# Substitutions in a minibinder against a Streptomyces NTF2 family protein

Target sequence: MDSTGTEGIQGRPATRGAKEVVLRYFDALVAGDRDAIRDSWAEEGSCWYGGDLPISGTWQGRDQVINGFLATAFAHLDPDREVGARVTNIFGEDEQVSVEWDSWGTGRTGRAYRQKNTAIFTVRNGAIVSMREYADTQHWERALVADRG

Starting binder sequence: VSFKDLSSDELDREVAQLERMAARAARGERNGLAFFANPLATIPLDLFGLTPEQRRRAEAAREILNR

This is the structural model for those sequences.
């Protein structure tokens, strides 16, 4: 942990803290640590996912982020096969943190899911207050949405 | 998405899978991200059309997972 001890430089400690909050959130996700995941989000936190998928749009409030967005997104994957994620890049400025990560699994369709993702997080008071996520929505649909018929 | 549309057979499979995750947790093993891939692990159980027996089994498994 890099603490400056100089309170006159407001951005640097907040930036380091913000990145650490987001990294701990990803660690909690990968571990399946339900309490740590909830503790990472502000009660009024929200997320947004791009495109026109079942998970796309705004999810307002910690309960909707976790029980709506995350639950719906992951329910498309086969829980008896490996599901993983790995952060590949992270940088921050003030309260905002940009993350790139790989994620993977097997759709309940039986098709391989291999995604590269990016999101911008805003962190305040040690918790995530917002996240905006972008990914290859064409791949998401092709891998995870069942064919008609 | 309405989880009440899952058939009884689909729910049986999800309950059995949830019990497998609970068994791993009881052995001290981690479920990781796969934890989220079973909707019965995270979504309120009232939103599913569980039979009383399915609900009892899911509740028992969730209790172990939440320890």
């Amino acid at each position: 942990m890099d603490s400056t001890g100089t309170e006159g430089i407001q951005g640097r400690p907040a930036t380091r803290g913000a990145k650490e909050v987001v990294l701990r959130y990803f660690d909690a996700l990968v571990a399946g640590d339900r309490d740590a995941i909830r503790d990472s989000w502000a009660e009024e936190g929200s997320c947004w996912y791009g495109g026109d998928l079942p998970i796309s749009g705004t999810w307002q409030g910690r309960d909707q982020v976790i029980n709506g967005f995350l639950a719906t997104a992951f329910a498309h994957l086969d829980p008896d096969r490996e599901v993983g994620a790995r952060v590949t890049n992270i940088f921050g400025e003030d309260e905002q943190v940009s993350v790139e990560w790989d994620s993977w699994g097997t759709g309940r369709t039986g098709r391989a899911y291999r995604q590269k993702n990016t999101a911008i997080f805003t962190v305040r008071n040690g918790a995530i207050v917002s996240m905006r996520e972008y990914a290859d929505t064409q791949h998401w649909e092709r891998a995870l949405v069942a064919d008609r018929g | 998405v309405s989880f009440k549309d899952l058939s009884s057979d689909e729910l049986d499979r999800e309950v059995a899978q949830l019990e497998r995750m609970a068994a791993r947790a009881a052995r001290g093993e981690r479920n990781g991200l796969a934890f989220f891939a079973n909707p019965l692990a995270t979504i309120p159980l009232d939103l599913f059309g569980l039979t009383p027996e399915q609900r009892r089994r899911a509740e028992a498994a969730r209790e172990i997972l939440n320890r």

The target is a nuclear transport factor 2 (NTF2) family protein from Streptomyces. The site spans helical residues, including L29, V30, R34, I37, A71 and F74, loop residues, including G32, L77, P79 to V83 and R108, and strand residues G84 and A85. The 67-residue binder meets it mainly through its first two helices.

All structures and binding effects here are predicted by computer, not measured. Each variant is compared with the parent sequence, the best design up to that point.

## 1. E14R

Binder E14, in helix 1, forms a salt bridge with target R108. What is the expected effect of E14R on binding?

It is expected to diminish binding greatly, and the variant has no reliably modelled complex. Replacing an attractive pair with two positive charges probably causes repulsion. E14 stays.

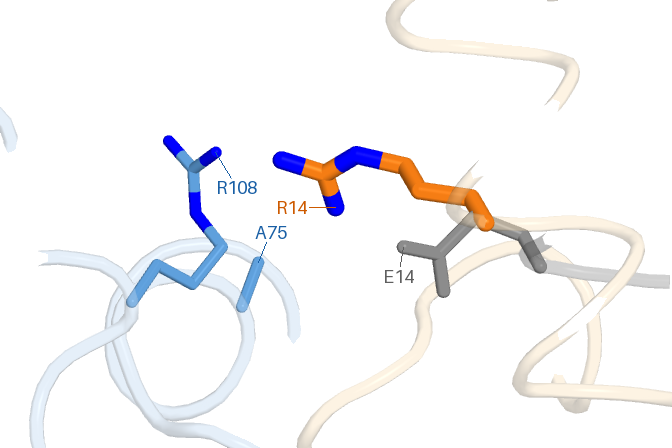
E14R with target A75 and R108, showing the old side chain in gray, the new one in orange and target residues in blue. These views use one predicted model apiece and draw its polar contacts as dashes; the description keeps to bonds found in a majority of the models.

## 2. A34V

Binder A34, in helix 2, rests against target P79 and V83. Is A34V a gain, a loss or a wash?

A predicted loss, so alanine stays. Valine touches the same residues, so the contacts do not explain the result. Its branch next to the backbone may suit the helix poorly.

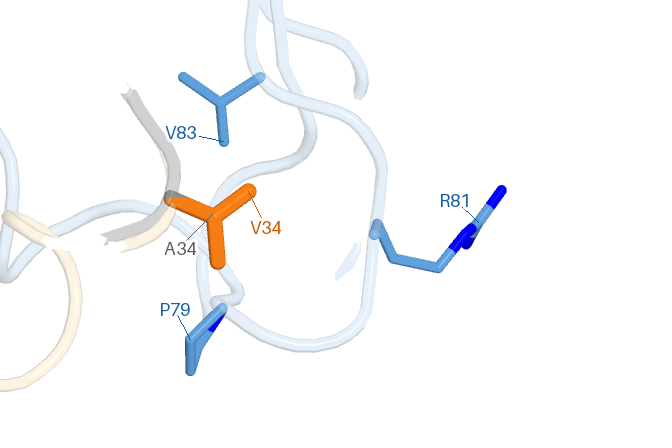
A34V with target P79, R81 and V83.

## 3. A41D

Binder A41, in a loop, only grazes target R34. With A41D, would the complex be more or less stable?

Much less stable in the prediction, which settles on no convincing arrangement. The substitution is dropped. Aspartate might seem a natural partner for arginine, and the cause is unclear; shedding the water around its charge may cost too much here.

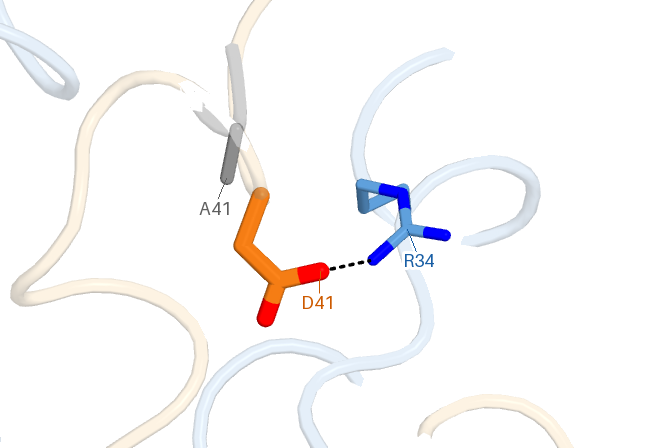
A41D with target R34.

## 4. A37R

Binder A37, in helix 2, packs against target L77 and P79, and its backbone hydrogen-bonds to R108. How is A37R expected to affect binding?

It is expected to weaken binding sharply, leaving the binder's placement uncertain. A long, positive side chain probably fits badly in a snug nonpolar spot near R108. Alanine is kept.

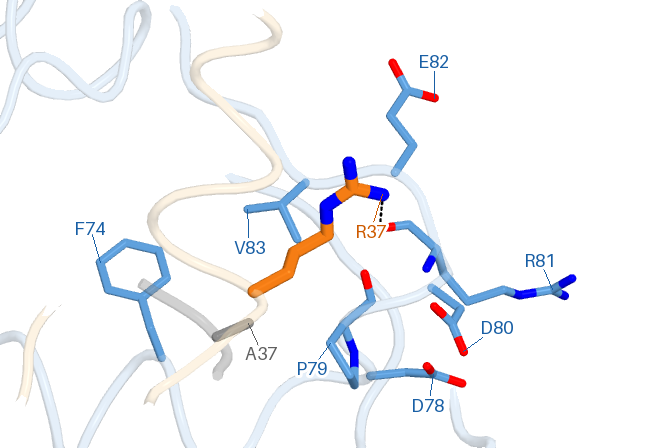
A37R with target F74 and the stretch from D78 to V83.

## 5. R20P

Binder R20, in helix 1, makes a salt bridge with target D80. Does R20P gain, lose or break even?

It loses heavily in the prediction, with no dependable model of the complex, and R20 remains. Proline removes the charge and lacks the backbone NH that a helix needs, so either effect could be responsible.

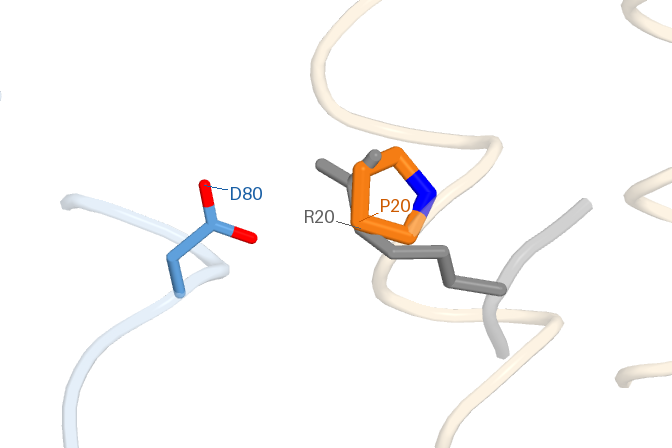
R20P with target D80.

## 6. Q17E

Binder Q17, also in helix 1, lies against target P79. Would Q17E make the complex more or less stable?

Far less stable, as modelled, and no clear binding position emerges. Glutamate is almost the same shape as glutamine, which points to its negative charge, plausibly repelled by target D80. Glutamine stays.

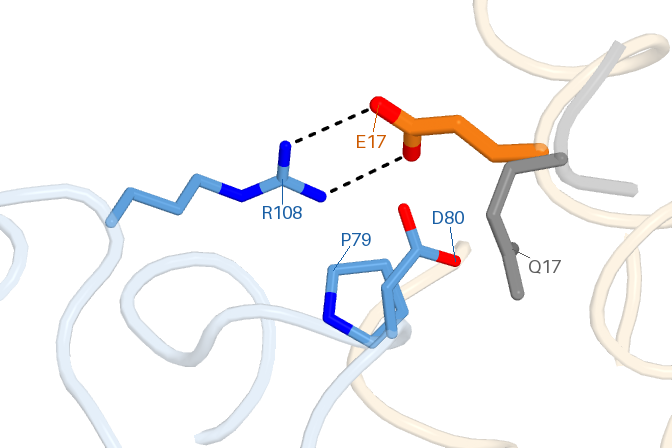
Q17E with target P79, D80 and R108.

## 7. F36N

Binder F36, in helix 2, packs against target L29, I37 and F74. What should F36N do to binding?

It is predicted to diminish binding and is set aside. Asparagine still touches F74 and hydrogen-bonds to the backbone of L29, while binder R24 gains a salt bridge with target D80. These polar gains apparently do not repay the lost hydrophobic packing on L29 and I37.

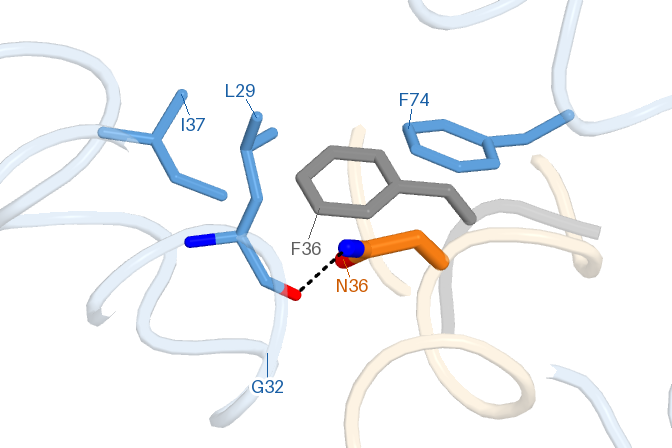
F36N with target L29, G32, I37 and F74.

## 8. F35M

Binder F35, in helix 2, leans on target R34. Gain, loss or wash for F35M?

A predicted gain, and this variant becomes the parent sequence. Methionine packs on target G32 instead. Binder R24 pairs with target D80, while binder A34 loses touch with P79. The flexible side chain may let the helix settle more comfortably; the new salt bridge is no guarantee, since it also appears with F36N.

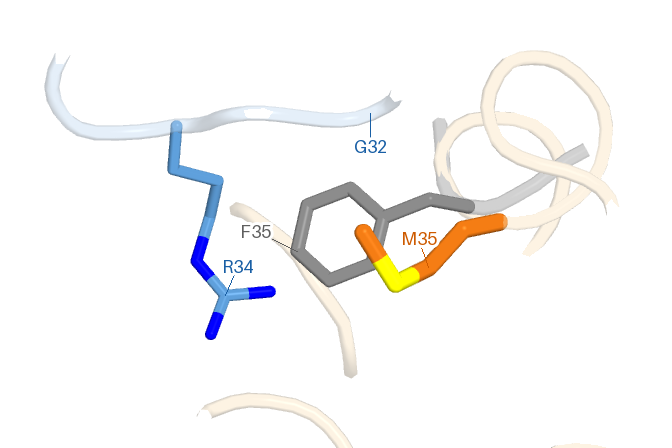
F35M with target G32 and R34.

## 9. E14D

Binder E14 still pairs with target R108 in the parent sequence. If E14D went in, would the complex be more or less stable?

The prediction is much less stable, so glutamate stays. Aspartate keeps the salt bridge, but binder F3 loses contact with target A75, and binder F36 with target G32. The shorter side chain may pull the binder out of position to reach R108, suggesting that length matters as well as charge.

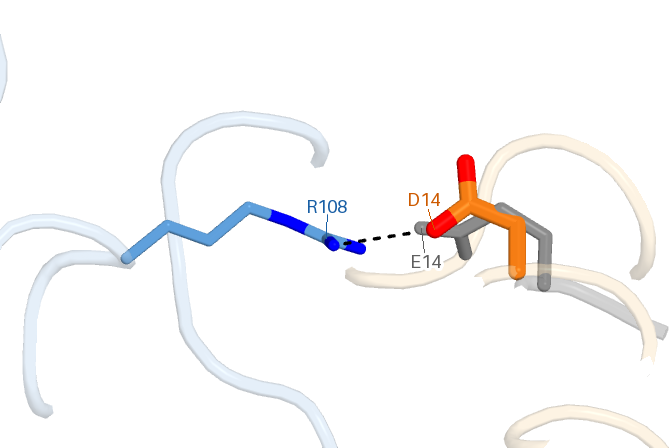
E14D with target R108.

## 10. A34P

In the current parent sequence, binder A34 touches target V83. What effect is expected from A34P?

A large drop in predicted binding, with no trustworthy structure for the complex. Proline restricts the backbone and may distort helix 2 right beside binder L33, which is closely engaged with the target. It is not carried forward.

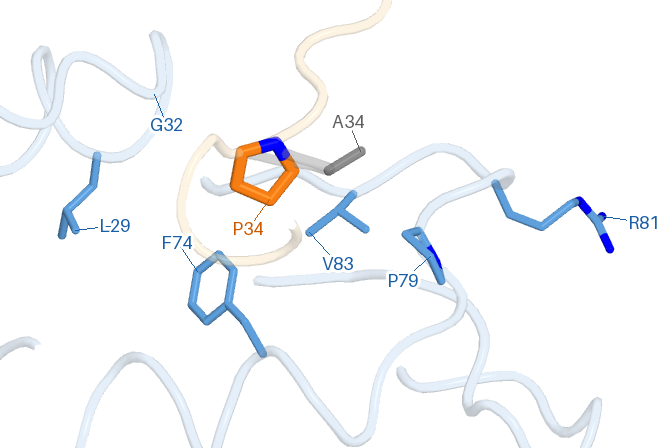
A34P with target L29, G32, F74, P79, R81 and V83.

## 11. F36L

Binder F36 now sits against target G32, I37 and F74. Is F36L a gain, a loss or a wash?

A computed gain, and it joins F35M in the parent sequence. Leucine keeps those contacts and also reaches target L29. Binder A34 regains P79 and binder P39 meets A75, although binder F3 leaves A75. Together with F36N, this suggests a hydrophobic patch where leucine's shape fits better than a flat ring.

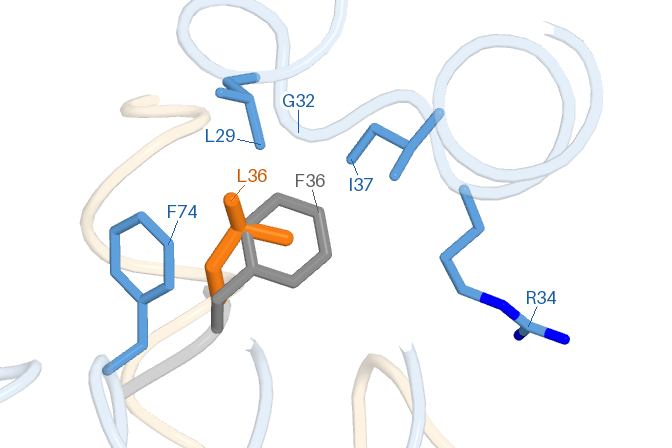
F36L with target L29, G32, R34, I37 and F74.

## 12. L33R

Binder L33, in helix 2, nestles among target L29, V30, F74, V83, G84 and A85, with a backbone-to-backbone hydrogen bond to V30. Would L33R leave the complex more or less stable?

Far less stable by prediction, and the binder finds no well-defined seat. This mostly nonpolar pocket probably cannot accommodate arginine's length and charge. Leucine remains.

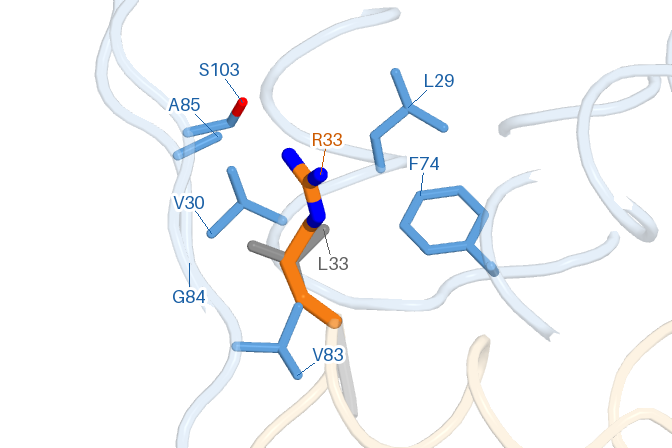
L33R with target L29, V30, F74, V83, G84, A85 and S103.

## 13. A41W

Binder A41 has only glancing contact with target R34. What is the expected effect of A41W?

It is expected to enhance binding and enters the parent sequence. Tryptophan packs on R34 and hydrogen-bonds to the backbone of target G32, while its own backbone bonds to R34. Binder F3 returns to A75 and binder T42 meets A71, as binder P39 leaves A75. The broad ring with its NH donor likely supplies packing and bonding that neither alanine nor aspartate can.

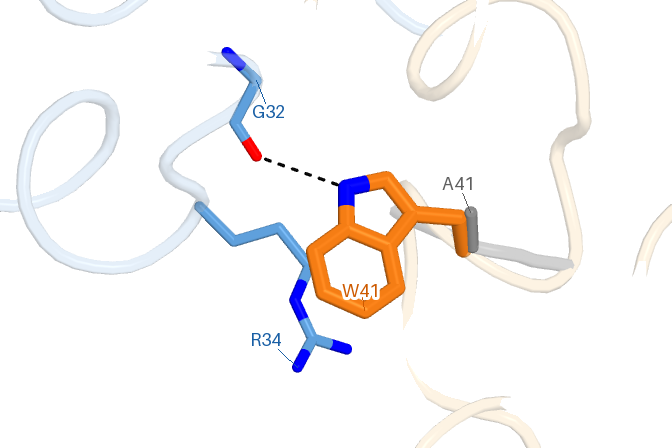
A41W with target G32 and R34.

## 14. A34Q

Binder A34 again lies against target P79 and V83. Does A34Q come out ahead, behind or level?

About level in the prediction, so the parent sequence keeps alanine. Glutamine retains both contacts, packs on target R81 and hydrogen-bonds to the backbones of P79 and R81; binder P39 also regains A75. The new bonds may merely replace bonds to water. Since a longer residue fits, the trouble with valine and proline probably lies in their shape near the backbone.

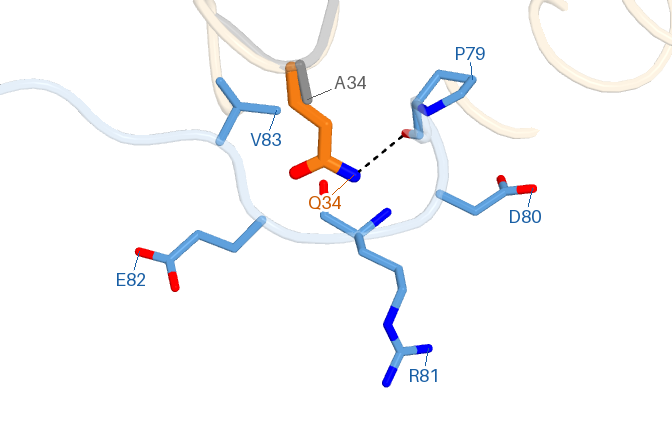
A34Q with the target loop from P79 to V83.

## 15. L33I

Binder L33 fills the pocket lined by target L29, V30, F74 and V83 to A85. With L33I, is the complex more or less stable?

About equally stable as modelled, and leucine stays. Isoleucine gives up A85 but keeps the other packing and the backbone bond to V30. The pocket seems tolerant of a differently branched hydrophobic residue.

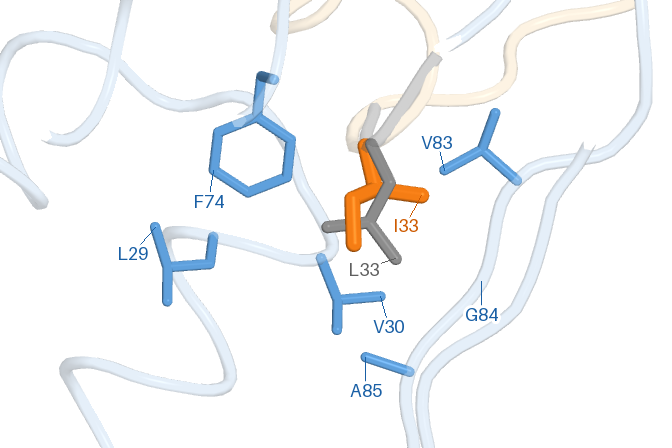
L33I with target L29, V30, F74, V83, G84 and A85.

## 16. L33Q

Binder L33 makes only nonpolar side-chain contacts in that pocket. How is L33Q expected to change binding?

It is expected to have little effect and is not adopted. Glutamine keeps the V30 backbone bond and all the packing except on A85, and hydrogen-bonds to the backbones of target L29, G84 and A85. Binder N31 loses its bond to the backbone of target V83. A neutral polar group is apparently tolerated because the pocket offers it partners.

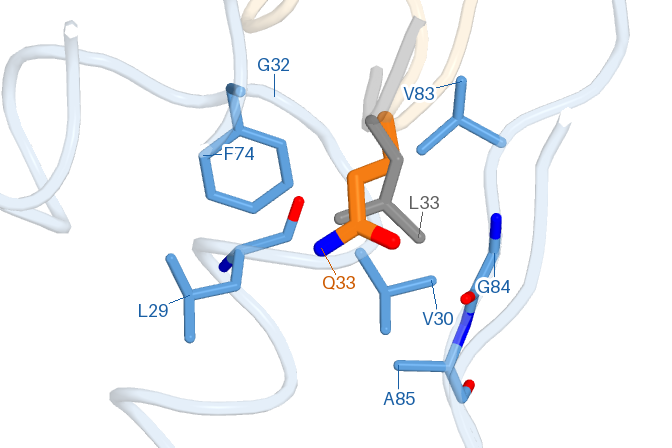
L33Q with target L29, V30, G32, F74, V83, G84 and A85.

## 17. F3A

Binder F3, in the N-terminal loop, rests on target A71 and A75. Is F3A a gain, a loss or a wash?

A predicted wash, so F3 is retained. Alanine makes no lasting target contact. Binder I43 picks up A71, while binder L47 leaves N67. The ring's contribution is probably small, or offset by this rearrangement.

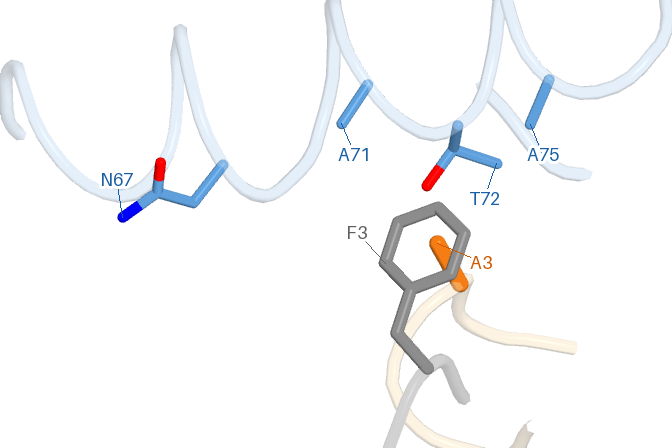
F3A with target N67, A71, T72 and A75.

## 18. L33V

Binder L33 spans its pocket from target L29 and V30 to A85. Would L33V make the complex more or less stable?

About equally stable in the prediction, and the parent sequence stands. Valine touches only F74, V83 and G84 and loses the backbone bond to V30, while binder A34 leaves target V83. The contacts do not explain why so little changes; the rest of the interface may compensate.

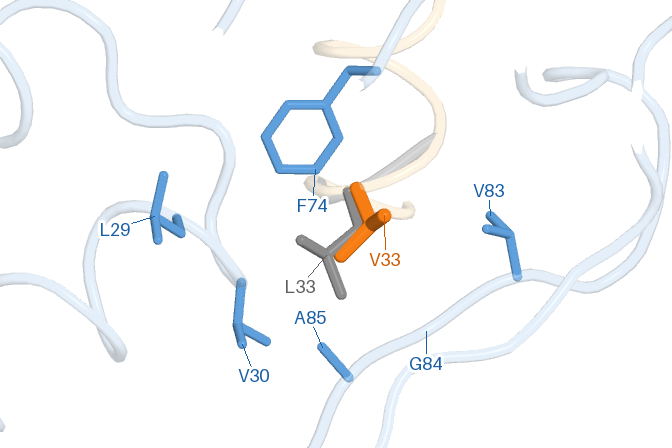
L33V with target L29, V30, F74, V83, G84 and A85.

## The resulting design

The best design carries F35M, F36L and A41W. It is predicted to bind far better than the starting binder, with a confidently modelled interface.

Final sequence: VSFKDLSSDELDREVAQLERMAARAARGERNGLAMLANPLWTIPLDLFGLTPEQRRRAEAAREILNR

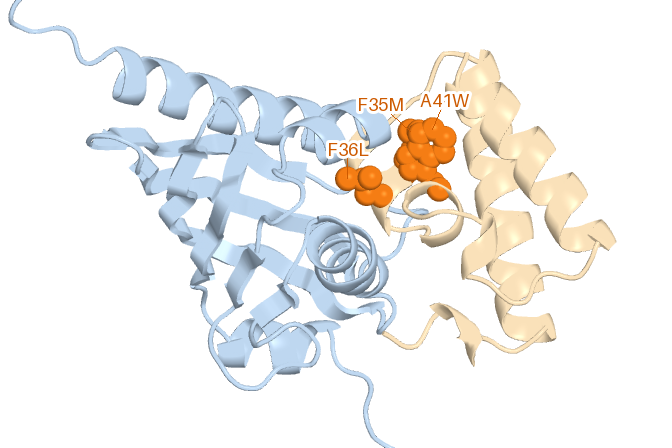
The whole final complex, with the target in pale blue, the binder in pale orange and the side chains that differ from the start as orange spheres.

## What does this target want from a binder?

The predictions favor a largely hydrophobic helix 2 at the center of the interface. Binder position 33 takes leucine, isoleucine, valine or glutamine in the pocket by target F74 and V83, but arginine fares badly. Leucine is preferred at 36, against target L29, I37 and F74, and methionine over phenylalanine at 35. Alanine or glutamine suits 34, and alanine suits 37, beside target L77 and P79. In the following loop, tryptophan at 41 is favored for packing on target R34 and bonding to the backbone of G32.

On helix 1, the predictions favor glutamate at 14 for target R108, neutral glutamine at 17 by P79 and D80, and arginine at 20 for D80, though only proline is tested against that arginine. The ring of binder F3 appears optional.

They disfavor proline at 20 or 34, valine at 34, asparagine at 36, arginine at 14, 33 or 37, glutamate at 17, and aspartate at 14 or 41. Extra hydrogen bonds or a preserved salt bridge do not by themselves ensure better predicted binding; the side chain's length, shape and charge also have to suit the spot.